Engineer: The target is a bacterial Ada DNA repair metal-binding domain-containing protein, possibly just one domain of it: MTSPDPTPKLYQLVGPDGTRYSSPDKGTLGGYRKERRYGRLDCKAARRALATGRGYEQQRVFFADEAAAIAAGYRPCAVCMPEAYKAWKTKG

The starting antibody Fv, with its heavy chain (HC) and light chain (LC) each numbered sequentially, is: VH: EVQLVESGGGLVQPGGSLKLSCAASGFTFSEASVHWVRQASGKGLEWVGRIIAKRNGYATAYAASMRGRLTISRDDSKNTAFLQMNSLKSDDTAMYYCVIRGDSPFAQWGQGTLVTVSS VL: DIVMTQSPLSLSVTPGEPASISCRSSQSVRASNGVSFLEWYLQKPGQSPQPLIYLASNRYSGVPDRFSGSGSGTDFTLKIIRVEAEDAGTYYCMQSLHLPFTFGQGTRLEIK

This is the structural model for those sequences.
């Protein structure tokens, strides 16, 4: 439950240069820092990894959008973003 | 106090190589991204490339004009970043700046080191 | 590559008067969450550049409040409310969303 004296909500996001910044706006994509992978917030592979409790949450990051994730050195998840993954693989 | 000192500039012949260094102190270097920016005499600023922190996989990126001729690296144990330049051309003559970017709102520029490519 | 275009390329301002510098990007530098990744730097004569503004409108620590940034997406403005002699130099905008990061060509501010 929220307190009676609400604190401004700030989200910590990873910027295009890989450094963190605070934003009142949520990220639109999630990431897994260990493998440098980004994907949808509702990705079932990410949800499953969070449920295992094997330290995935400690590696979880959030991005403003796909451009920020790409700039920060992350690649798209083949499961939840197959079109982005295909485009990334074709460039490689 | 944050300090950045570039070194390694000098005179080199076309086709030659140089390795620039950026020595940093006064902040957590291992969590910062390191960018290189150059400026030819009387001209504007040109982003050359960068290397991000270990926590983000040390990913590098380079401007198209520099692709294939540069390698950016870092040694976090020495708080130092490097710019290896190969196959230098006369139009690479410029002041080269190291730029450190940390968790917002941190940014710091060094004093620059001059690279002159001339026969 | 995103082209950043500054206007004007040069201006001369009487001390105490305002100055305004425009920066336009060839593509949006606003992320899907609404944040614009646009920065401003000042290079005083004979010096390395120094940071002024990040995320379009936020001043770096130590930057006087006479400097303000505004804009979003593709159109950005740096304003100096009352220009002082130490404000002379070349101002650069830079987008930091899409690789490769790119600078505008610069705007030289001279103080009369």
């Amino acid at each position: 439950m929220t307190s009676p004296d609400p604190t401004p909500k700030l989200y910590q996001l990873v910027g295009p240069d890989g450094t963190r910044y605070s934003s009142p706006d949520k990220g639109t994509l999630g990431g897994y820092r260990k493998e440098r992978r980004y994907g949808r917030l509702d990705c079932k592979a990410a949800r499953r990894a969070l449920a295992t409790g094997r330290g995935y949450e400690q590696q979880r990051v959030f991005f403003a959008d796909e451009a920020a994730a790409i700039a920060a050195g992350y690649r798209p998840c083949a499961v939840c973003m197959p079109e982005a993954y295909k485009a990334w693989k074709t460039k490689g | 106090e944050v300090q950045l000192v570039e070194s390694g500039g000098g005179l080199v012949q076309p086709g030659g190589s140089l390795k620039l260094s950026c020595a940093a102190s006064g902040f957590t270097f291992s969590e910062a991204s390191v960018h290189w920016v150059r400026q030819a005499s009387g001209k504007g600023l040109e982003w050359v490339g960068r290397i991000i922190a270990k926590r983000n996989g040390y990913a590098t990126a380079y401007a198209a004009s520099m692709r294939g001729r540069l390698t950016i690296s870092r040694d976090d144990s020495k708080n130092t970043a490097f710019l290896q330049m190969n196959s230098l051309k006369s139009d690479d003559t410029a002041m080269y700046y190291c730029v450190i970017r940390g968790d917002s709102p941190f940014a710091q520029w060094g004093q620059g080191t001059l690279v002159t490519v001339s026969s | 590559d995103i082209v950043m275009t500054q206007s004007p390329l040069s201006l001369s301002v009487t001390p105490g008067e305002p100055a305004s510098i425009s920066c336009r990007s060839s593509q949006s530098v606003r992320a899907s969450n609404g944040v614009s990744f646009l920065e401003w730097y000042l290079q005083k004569p004979g010096q390395s550049p120094q940071p002024l503004i990040y995320l379009a409108s936020n001043r770096y620590s130590g930057v006087p409040d006479r400097f303000s940034g505004s804009g979003s997406g593709t159109d950005f403005t740096l304003k100096i409310i009352r220009v002082e002699a130490e404000d002379a130099g070349t101002y650069y905008c830079m987008q930091s969303l899409h690789l490769p990061f790119t600078f505008g060509q610069g705007t030289r501010l001279e103080i009369k």

Analyst: All structures and effects on binding here are a prediction model's presumably reasonable guesses, not measurements.

Engineer: Weaker or stronger: the binder with histidine in place of HC Lys54?

Analyst: Neither, by prediction. Both side chains at this CDR-H2 position only graze target Arg36, so little seems to depend on the choice. The starting design remains our reference, the best so far.

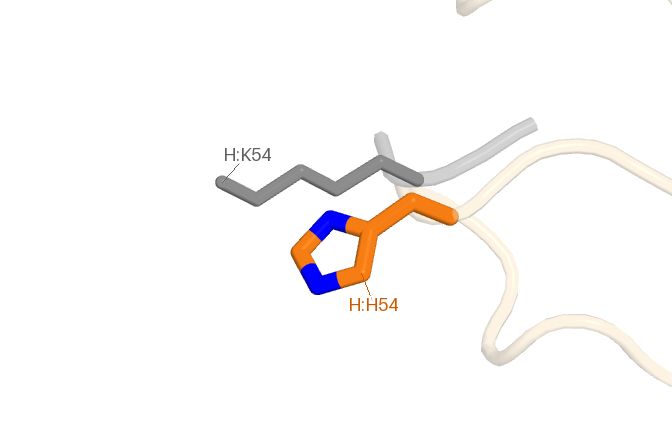
Histidine (orange) in place of HC Lys54 (gray), with no target residue (blue in the close-ups) near enough to draw. In every panel, a dashed line is a polar contact in that particular model; the text goes by what most predictions agree on, which may be fewer bonds.

Engineer: In which direction do leucine in place of HC Ile52 and glutamate in place of HC Arg55 push predicted binding?

Analyst: Upward, and this mutant becomes the reference. In CDR-H2, Leu52 rests against target Asp17 and Ala72, as isoleucine did. Arg55 sat near the like charge of target Arg20, whereas Glu55 forms salt bridges with target Arg20 and Arg33. Turning repulsion into attraction is a plausible explanation, though the mutations aren't separated.

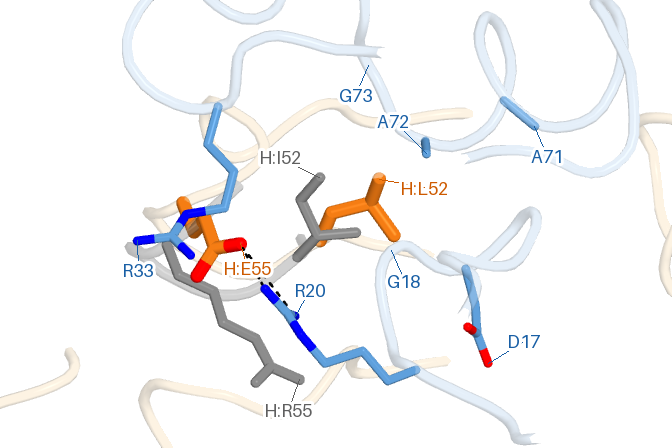
Leucine in place of HC Ile52 and glutamate in place of HC Arg55, with target Asp17, Arg20, Arg33 and Ala72.

Engineer: With leucine in place of HC Arg50 and tyrosine in place of LC His98, does the mutant hold the target as well as before?

Analyst: No, it is predicted to hold less well. Arg50 in CDR-H2 hydrogen-bonds to the backbone of target Ala71. Leucine cannot, and lies against charged target Asp17 instead. In CDR-L3, His98 brushed target Ala67, and tyrosine finds no lasting contact. Either mutation could contribute, and neither is kept.

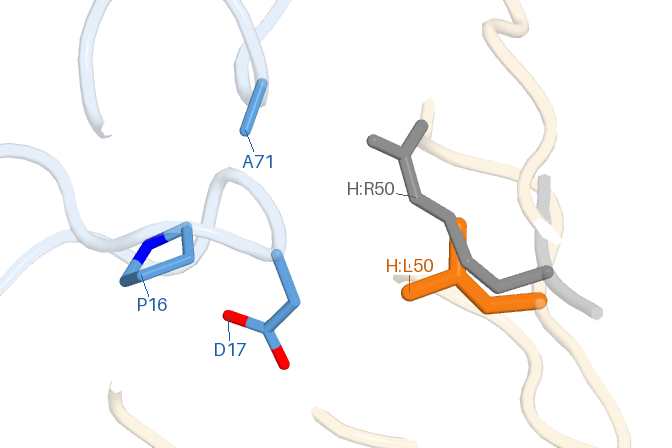
Leucine in place of HC Arg50, with target Pro16, Asp17 and Ala71.

Engineer: Does asparagine in place of HC Gly57 strengthen or weaken the modelled complex?

Analyst: It weakens it. This CDR-H2 glycine hardly reaches target Arg36, while asparagine packs against it, so the contacts don't explain the decline. The loop may need glycine's backbone freedom. Gly57 stays.

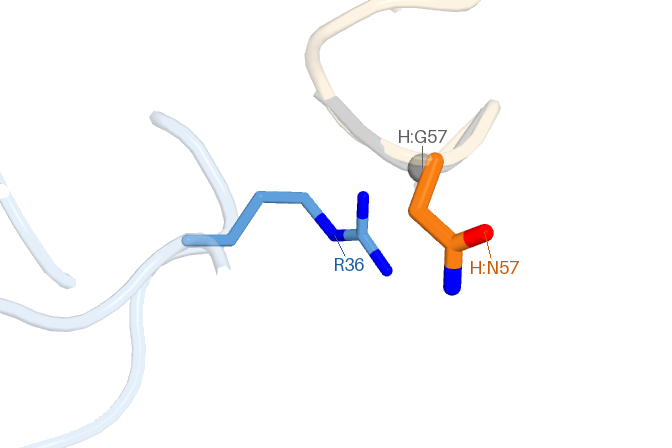
Asparagine in place of HC Gly57, with target Arg36.

Engineer: Weaker or stronger with asparagine in place of HC Arg101 and tyrosine in place of LC Leu99?

Analyst: Weaker, as predicted, so both are dropped. Arg101 in CDR-H3 has a salt bridge to target Asp17 that short, neutral asparagine cannot make. In CDR-L3, tyrosine keeps leucine's contact with target Ala71 and adds packing and a hydrogen bond at target Pro16. However, HC Asp103 and Ser104 lose their hydrogen bonds to target Arg20's backbone. The polar losses may outweigh the gains.

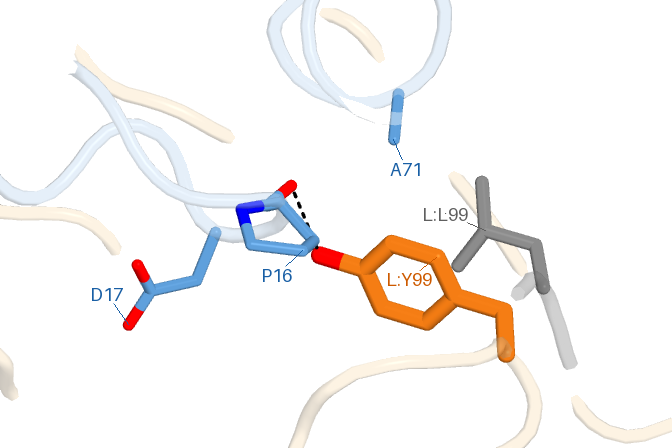
Tyrosine in place of LC Leu99, with target Pro16, Asp17 and Ala71.

Engineer: Which way does predicted binding move with alanine in place of HC Glu55 and aspartate in place of LC Leu99?

Analyst: Downward. Alanine gives up the salt bridges to target Arg20 and Arg33, and aspartate loses leucine's nonpolar contact with target Ala71. Both losses could matter, and the reference stands.

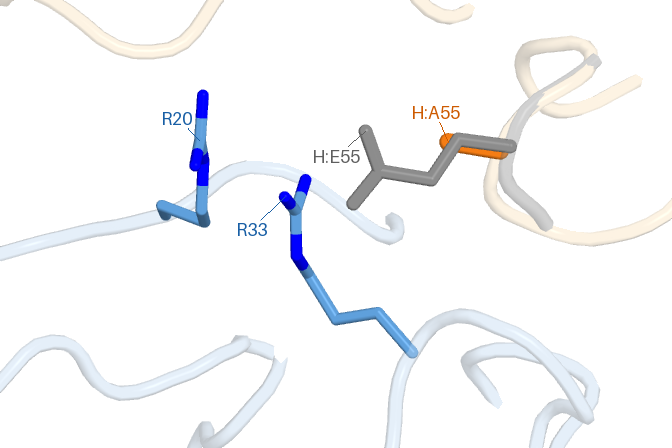
Alanine in place of HC Glu55, with target Arg20 and Arg33.

Engineer: Does the mutant with glutamate in place of HC Gly102 and methionine in place of LC Phe37 hold on as well as the reference?

Analyst: No, its predicted hold is far poorer. In the reference, Gly102 in CDR-H3 hydrogen-bonds through its backbone to target Thr19, and Phe37 in CDR-L1 lies against target Pro16 and Tyr21. The mutant has no reliable placement on the target, so crowding by glutamate and loss of the aromatic ring are only guesses. Neither mutation is kept.

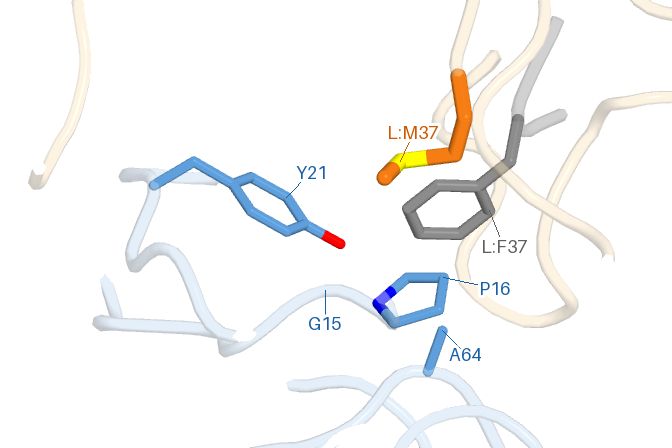
Methionine in place of LC Phe37, with target Gly15, Pro16, Tyr21 and Ala64.

Engineer: Do asparagine in place of HC Ser33 and glutamate in place of HC Asn56 strengthen or weaken the complex?

Analyst: They are predicted to do neither. In CDR-H1, Asn33 hydrogen-bonds to the backbone of target Asp17 and Gly18, where serine made little contact. In CDR-H2, Glu56 trades asparagine's contacts with target Gly18 and Ala72 for others, including a salt bridge to target Arg36 and a hydrogen bond to target Tyr74. HC Leu52 also loses its packing on target Asp17 and Ala72. Gains and losses seem to cancel, and the reference is unchanged.

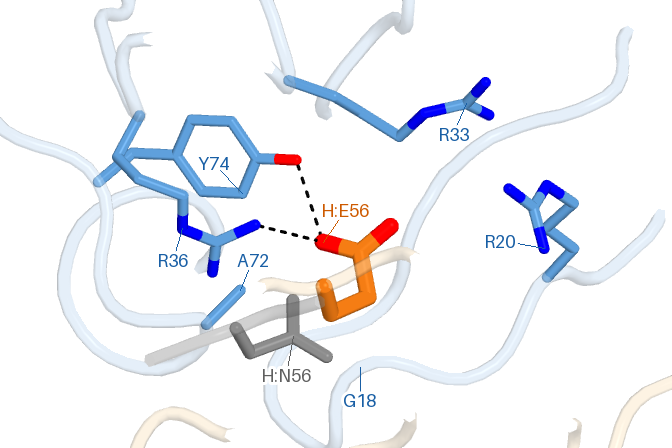
Glutamate in place of HC Asn56, with target Gly18, Arg33, Arg36, Ala72 and Tyr74.

Engineer: Weaker or stronger with tyrosine in place of HC Asn56 and proline in place of HC Gly102?

Analyst: Much weaker in the prediction, and both are discarded. Asn56 touched target Gly18 and hydrogen-bonded to target Ala72's backbone, while Gly102 bonded to target Thr19. Tyrosine is bulky, and proline stiffens the backbone and lacks an amide hydrogen. Either might spoil the fit, but the modelled complex is too uncertain to tell.

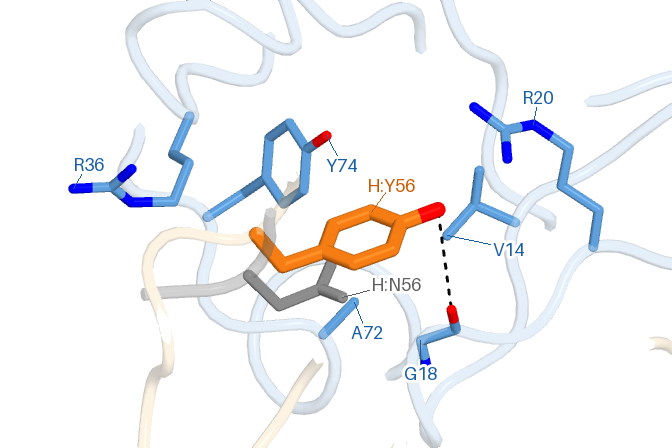
Tyrosine in place of HC Asn56, with target Gly18, Arg20, Arg36, Ala72 and Tyr74.

Engineer: Where do glycine in place of HC Asp103 and tyrosine in place of LC Ala31 push predicted binding?

Analyst: Steeply downward. Asp103 in CDR-H3 packs against target Arg20 and hydrogen-bonds to its backbone, and glycine removes that side chain. Ala31 in CDR-L1 nestles against target Ala64 and Asp65, where tyrosine may be too large. No trustworthy arrangement emerges to distinguish the two effects, and the reference stays.

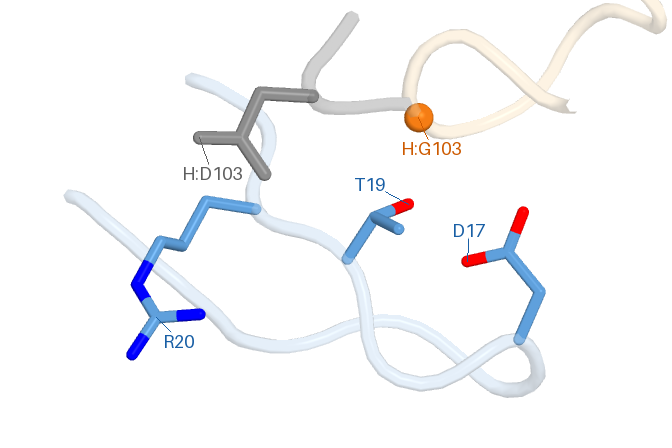
Glycine in place of HC Asp103, laid onto the reference's pose, with target Asp17, Thr19 and Arg20.

Engineer: With asparagine in place of HC Ser104 and glutamine in place of HC Pro105, does the mutant hold on as well?

Analyst: Yes, and even better by prediction, making it the new reference. In CDR-H3, Asn104 keeps serine's backbone-to-backbone hydrogen bond with target Arg20 but loses its packing on target Tyr21. Gln105 skims both, where proline had no steady contact. Those contacts hardly explain the gain. Perhaps the loop settles differently, since HC Arg101 now packs against target Asp17 and HC Ser33 bonds to its backbone, although HC Gly102 loses its bond to target Thr19.

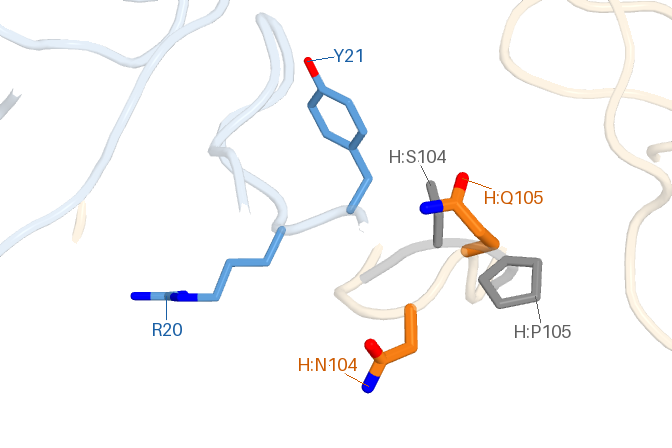
Asparagine in place of HC Ser104 and glutamine in place of HC Pro105, with target Arg20 and Tyr21.

Engineer: Does arginine in place of HC His35 strengthen or weaken the modelled complex?

Analyst: It strengthens it, and this mutant takes over as the reference. Histidine in CDR-H1 scarcely reached target Asp17. The longer, positive arginine forms a salt bridge there alongside HC Arg101, which probably explains the gain. HC Gly102 also regains its bond to target Thr19. The net effect is favorable even though LC Glu39 now sits near the like charge of target Asp17 and HC Asp103 loses a salt bridge to target Arg20.

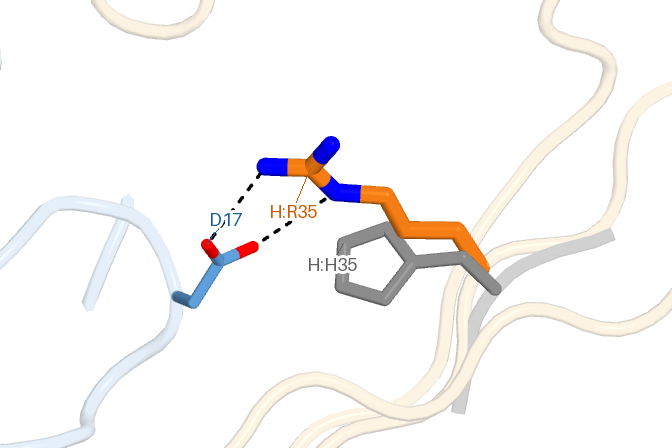
Arginine in place of HC His35, with target Asp17.

Engineer: Weaker or stronger: the binder with glycine in place of LC Leu99?

Analyst: Weaker, the prediction says. Leucine covers Ala71 on a target helix, and glycine leaves no stable contact. With only this position changed, the result suggests that the nonpolar packing matters. Leu99 stays.

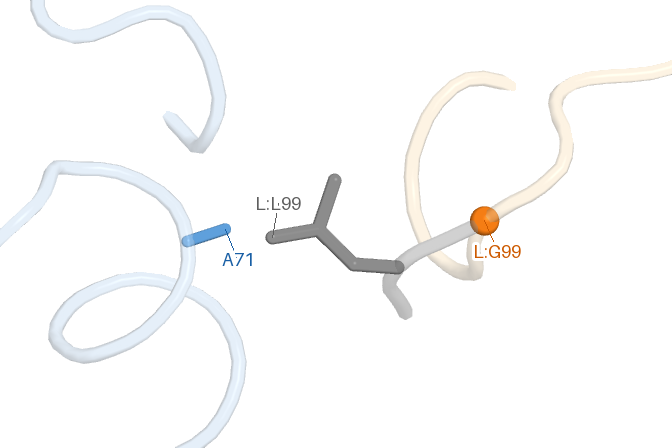
Glycine in place of LC Leu99, with target Ala71.

Engineer: In which direction does aspartate in place of HC Gly102 push predicted binding?

Analyst: Sharply downward. The backbone hydrogen bond to target Thr19 dwindles to a glancing contact, and HC Ser33 and Asn56 lose bonds to the backbone of target Asp17 and Ala72, despite new bonds elsewhere. The loop may lack room for a side chain here, or need a bend that glycine allows. Either fits the mutants containing glutamate or proline at this position. Gly102 is retained.

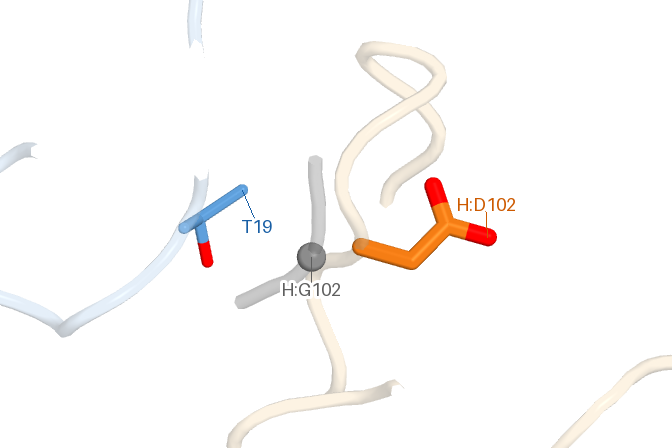
Aspartate in place of HC Gly102, with target Thr19.

Engineer: With aspartate in place of HC Gly102 and glycine in place of HC Asp103 together, does the mutant hold on as well as the reference?

Analyst: No, it is expected to hold far less well. Asp102 again only grazes target Thr19. Gly103 takes over the backbone bond to that residue, but aspartate's contacts with target Arg20 vanish. So do the salt bridges from HC Arg35 to target Asp17 and from HC Glu55 to target Arg20. Moving the glycine along apparently cannot compensate, so the reference stands.

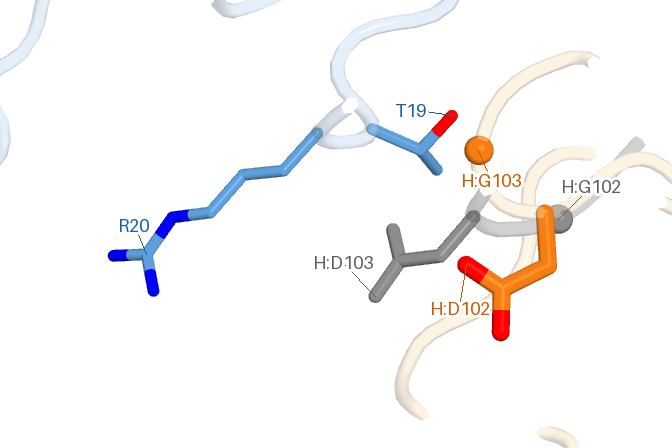
Aspartate in place of HC Gly102 and glycine in place of HC Asp103, with target Thr19 and Arg20.

Engineer: Does isoleucine in place of HC Arg50 strengthen or weaken the complex?

Analyst: It is predicted to weaken it, and is not kept. As with leucine earlier, the hydrogen bond to target Ala71's backbone disappears and a nonpolar side chain meets target Asp17. This time the mutation stands alone, suggesting that the position needs arginine's reach and polarity.

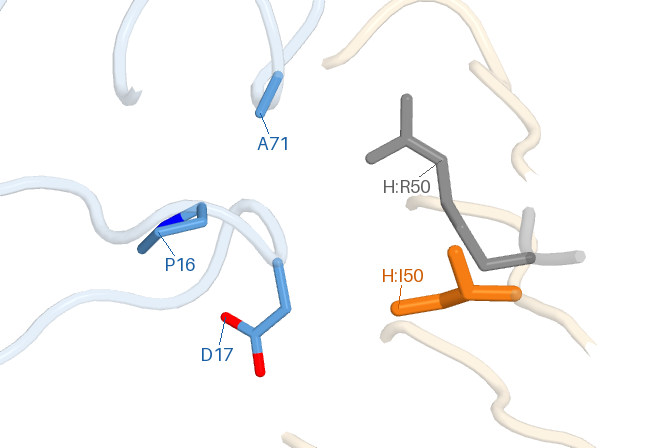
Isoleucine in place of HC Arg50, with target Pro16, Asp17 and Ala71.

Engineer: Which design is best overall?

Analyst: The current reference, predicted to bind far better than the start and with a confidently modelled interface. It carries HC Arg35, Leu52, Glu55, Asn104 and Gln105, with the LC unchanged: VH: EVQLVESGGGLVQPGGSLKLSCAASGFTFSEASVRWVRQASGKGLEWVGRILAKENGYATAYAASMRGRLTISRDDSKNTAFLQMNSLKSDDTAMYYCVIRGDNQFAQWGQGTLVTVSS VL: DIVMTQSPLSLSVTPGEPASISCRSSQSVRASNGVSFLEWYLQKPGQSPQPLIYLASNRYSGVPDRFSGSGSGTDFTLKIIRVEAEDAGTYYCMQSLHLPFTFGQGTRLEIK

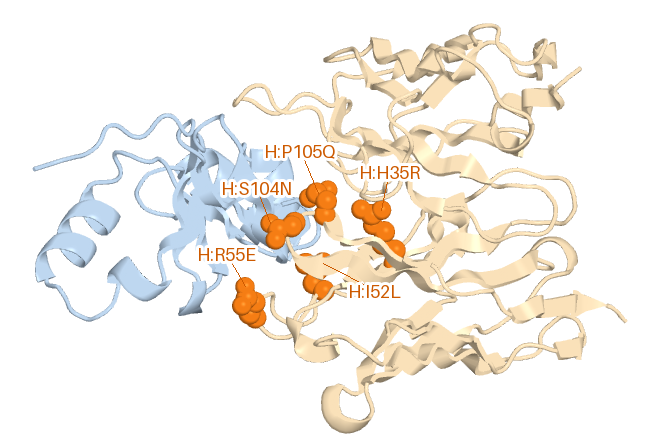
The whole final complex, with the target pale blue, the binder pale orange and side chains that differ from the start as orange spheres.

Engineer: What does this target want from a binder?

Analyst: The predictions favor complementary charges: arginines at HC 35 and 101 for target Asp17, and glutamate at HC 55 for target Arg20. They also favor hydrogen bonds to the target's backbone, from HC Arg50 to Ala71 and from HC Asp103 and Asn104 to Arg20, with glycine at HC 102 lying close to target Thr19.

The LC supplies much of the nonpolar packing: Leu99 on target Ala71, Leu97 on target Ala67 and Ala68, Phe37 on target Pro16 and Tyr21, and small Ala31 against target Ala64 and Asp65. Of these, only Leu99 is examined alone.

Above all, the predictions argue against replacing HC Gly102. They also disfavor branched nonpolar residues at HC 50, asparagine at HC 57 and removing the side chain at LC 99. Positive charge at HC 55 looks unhelpful too, though that evidence comes from a paired mutation.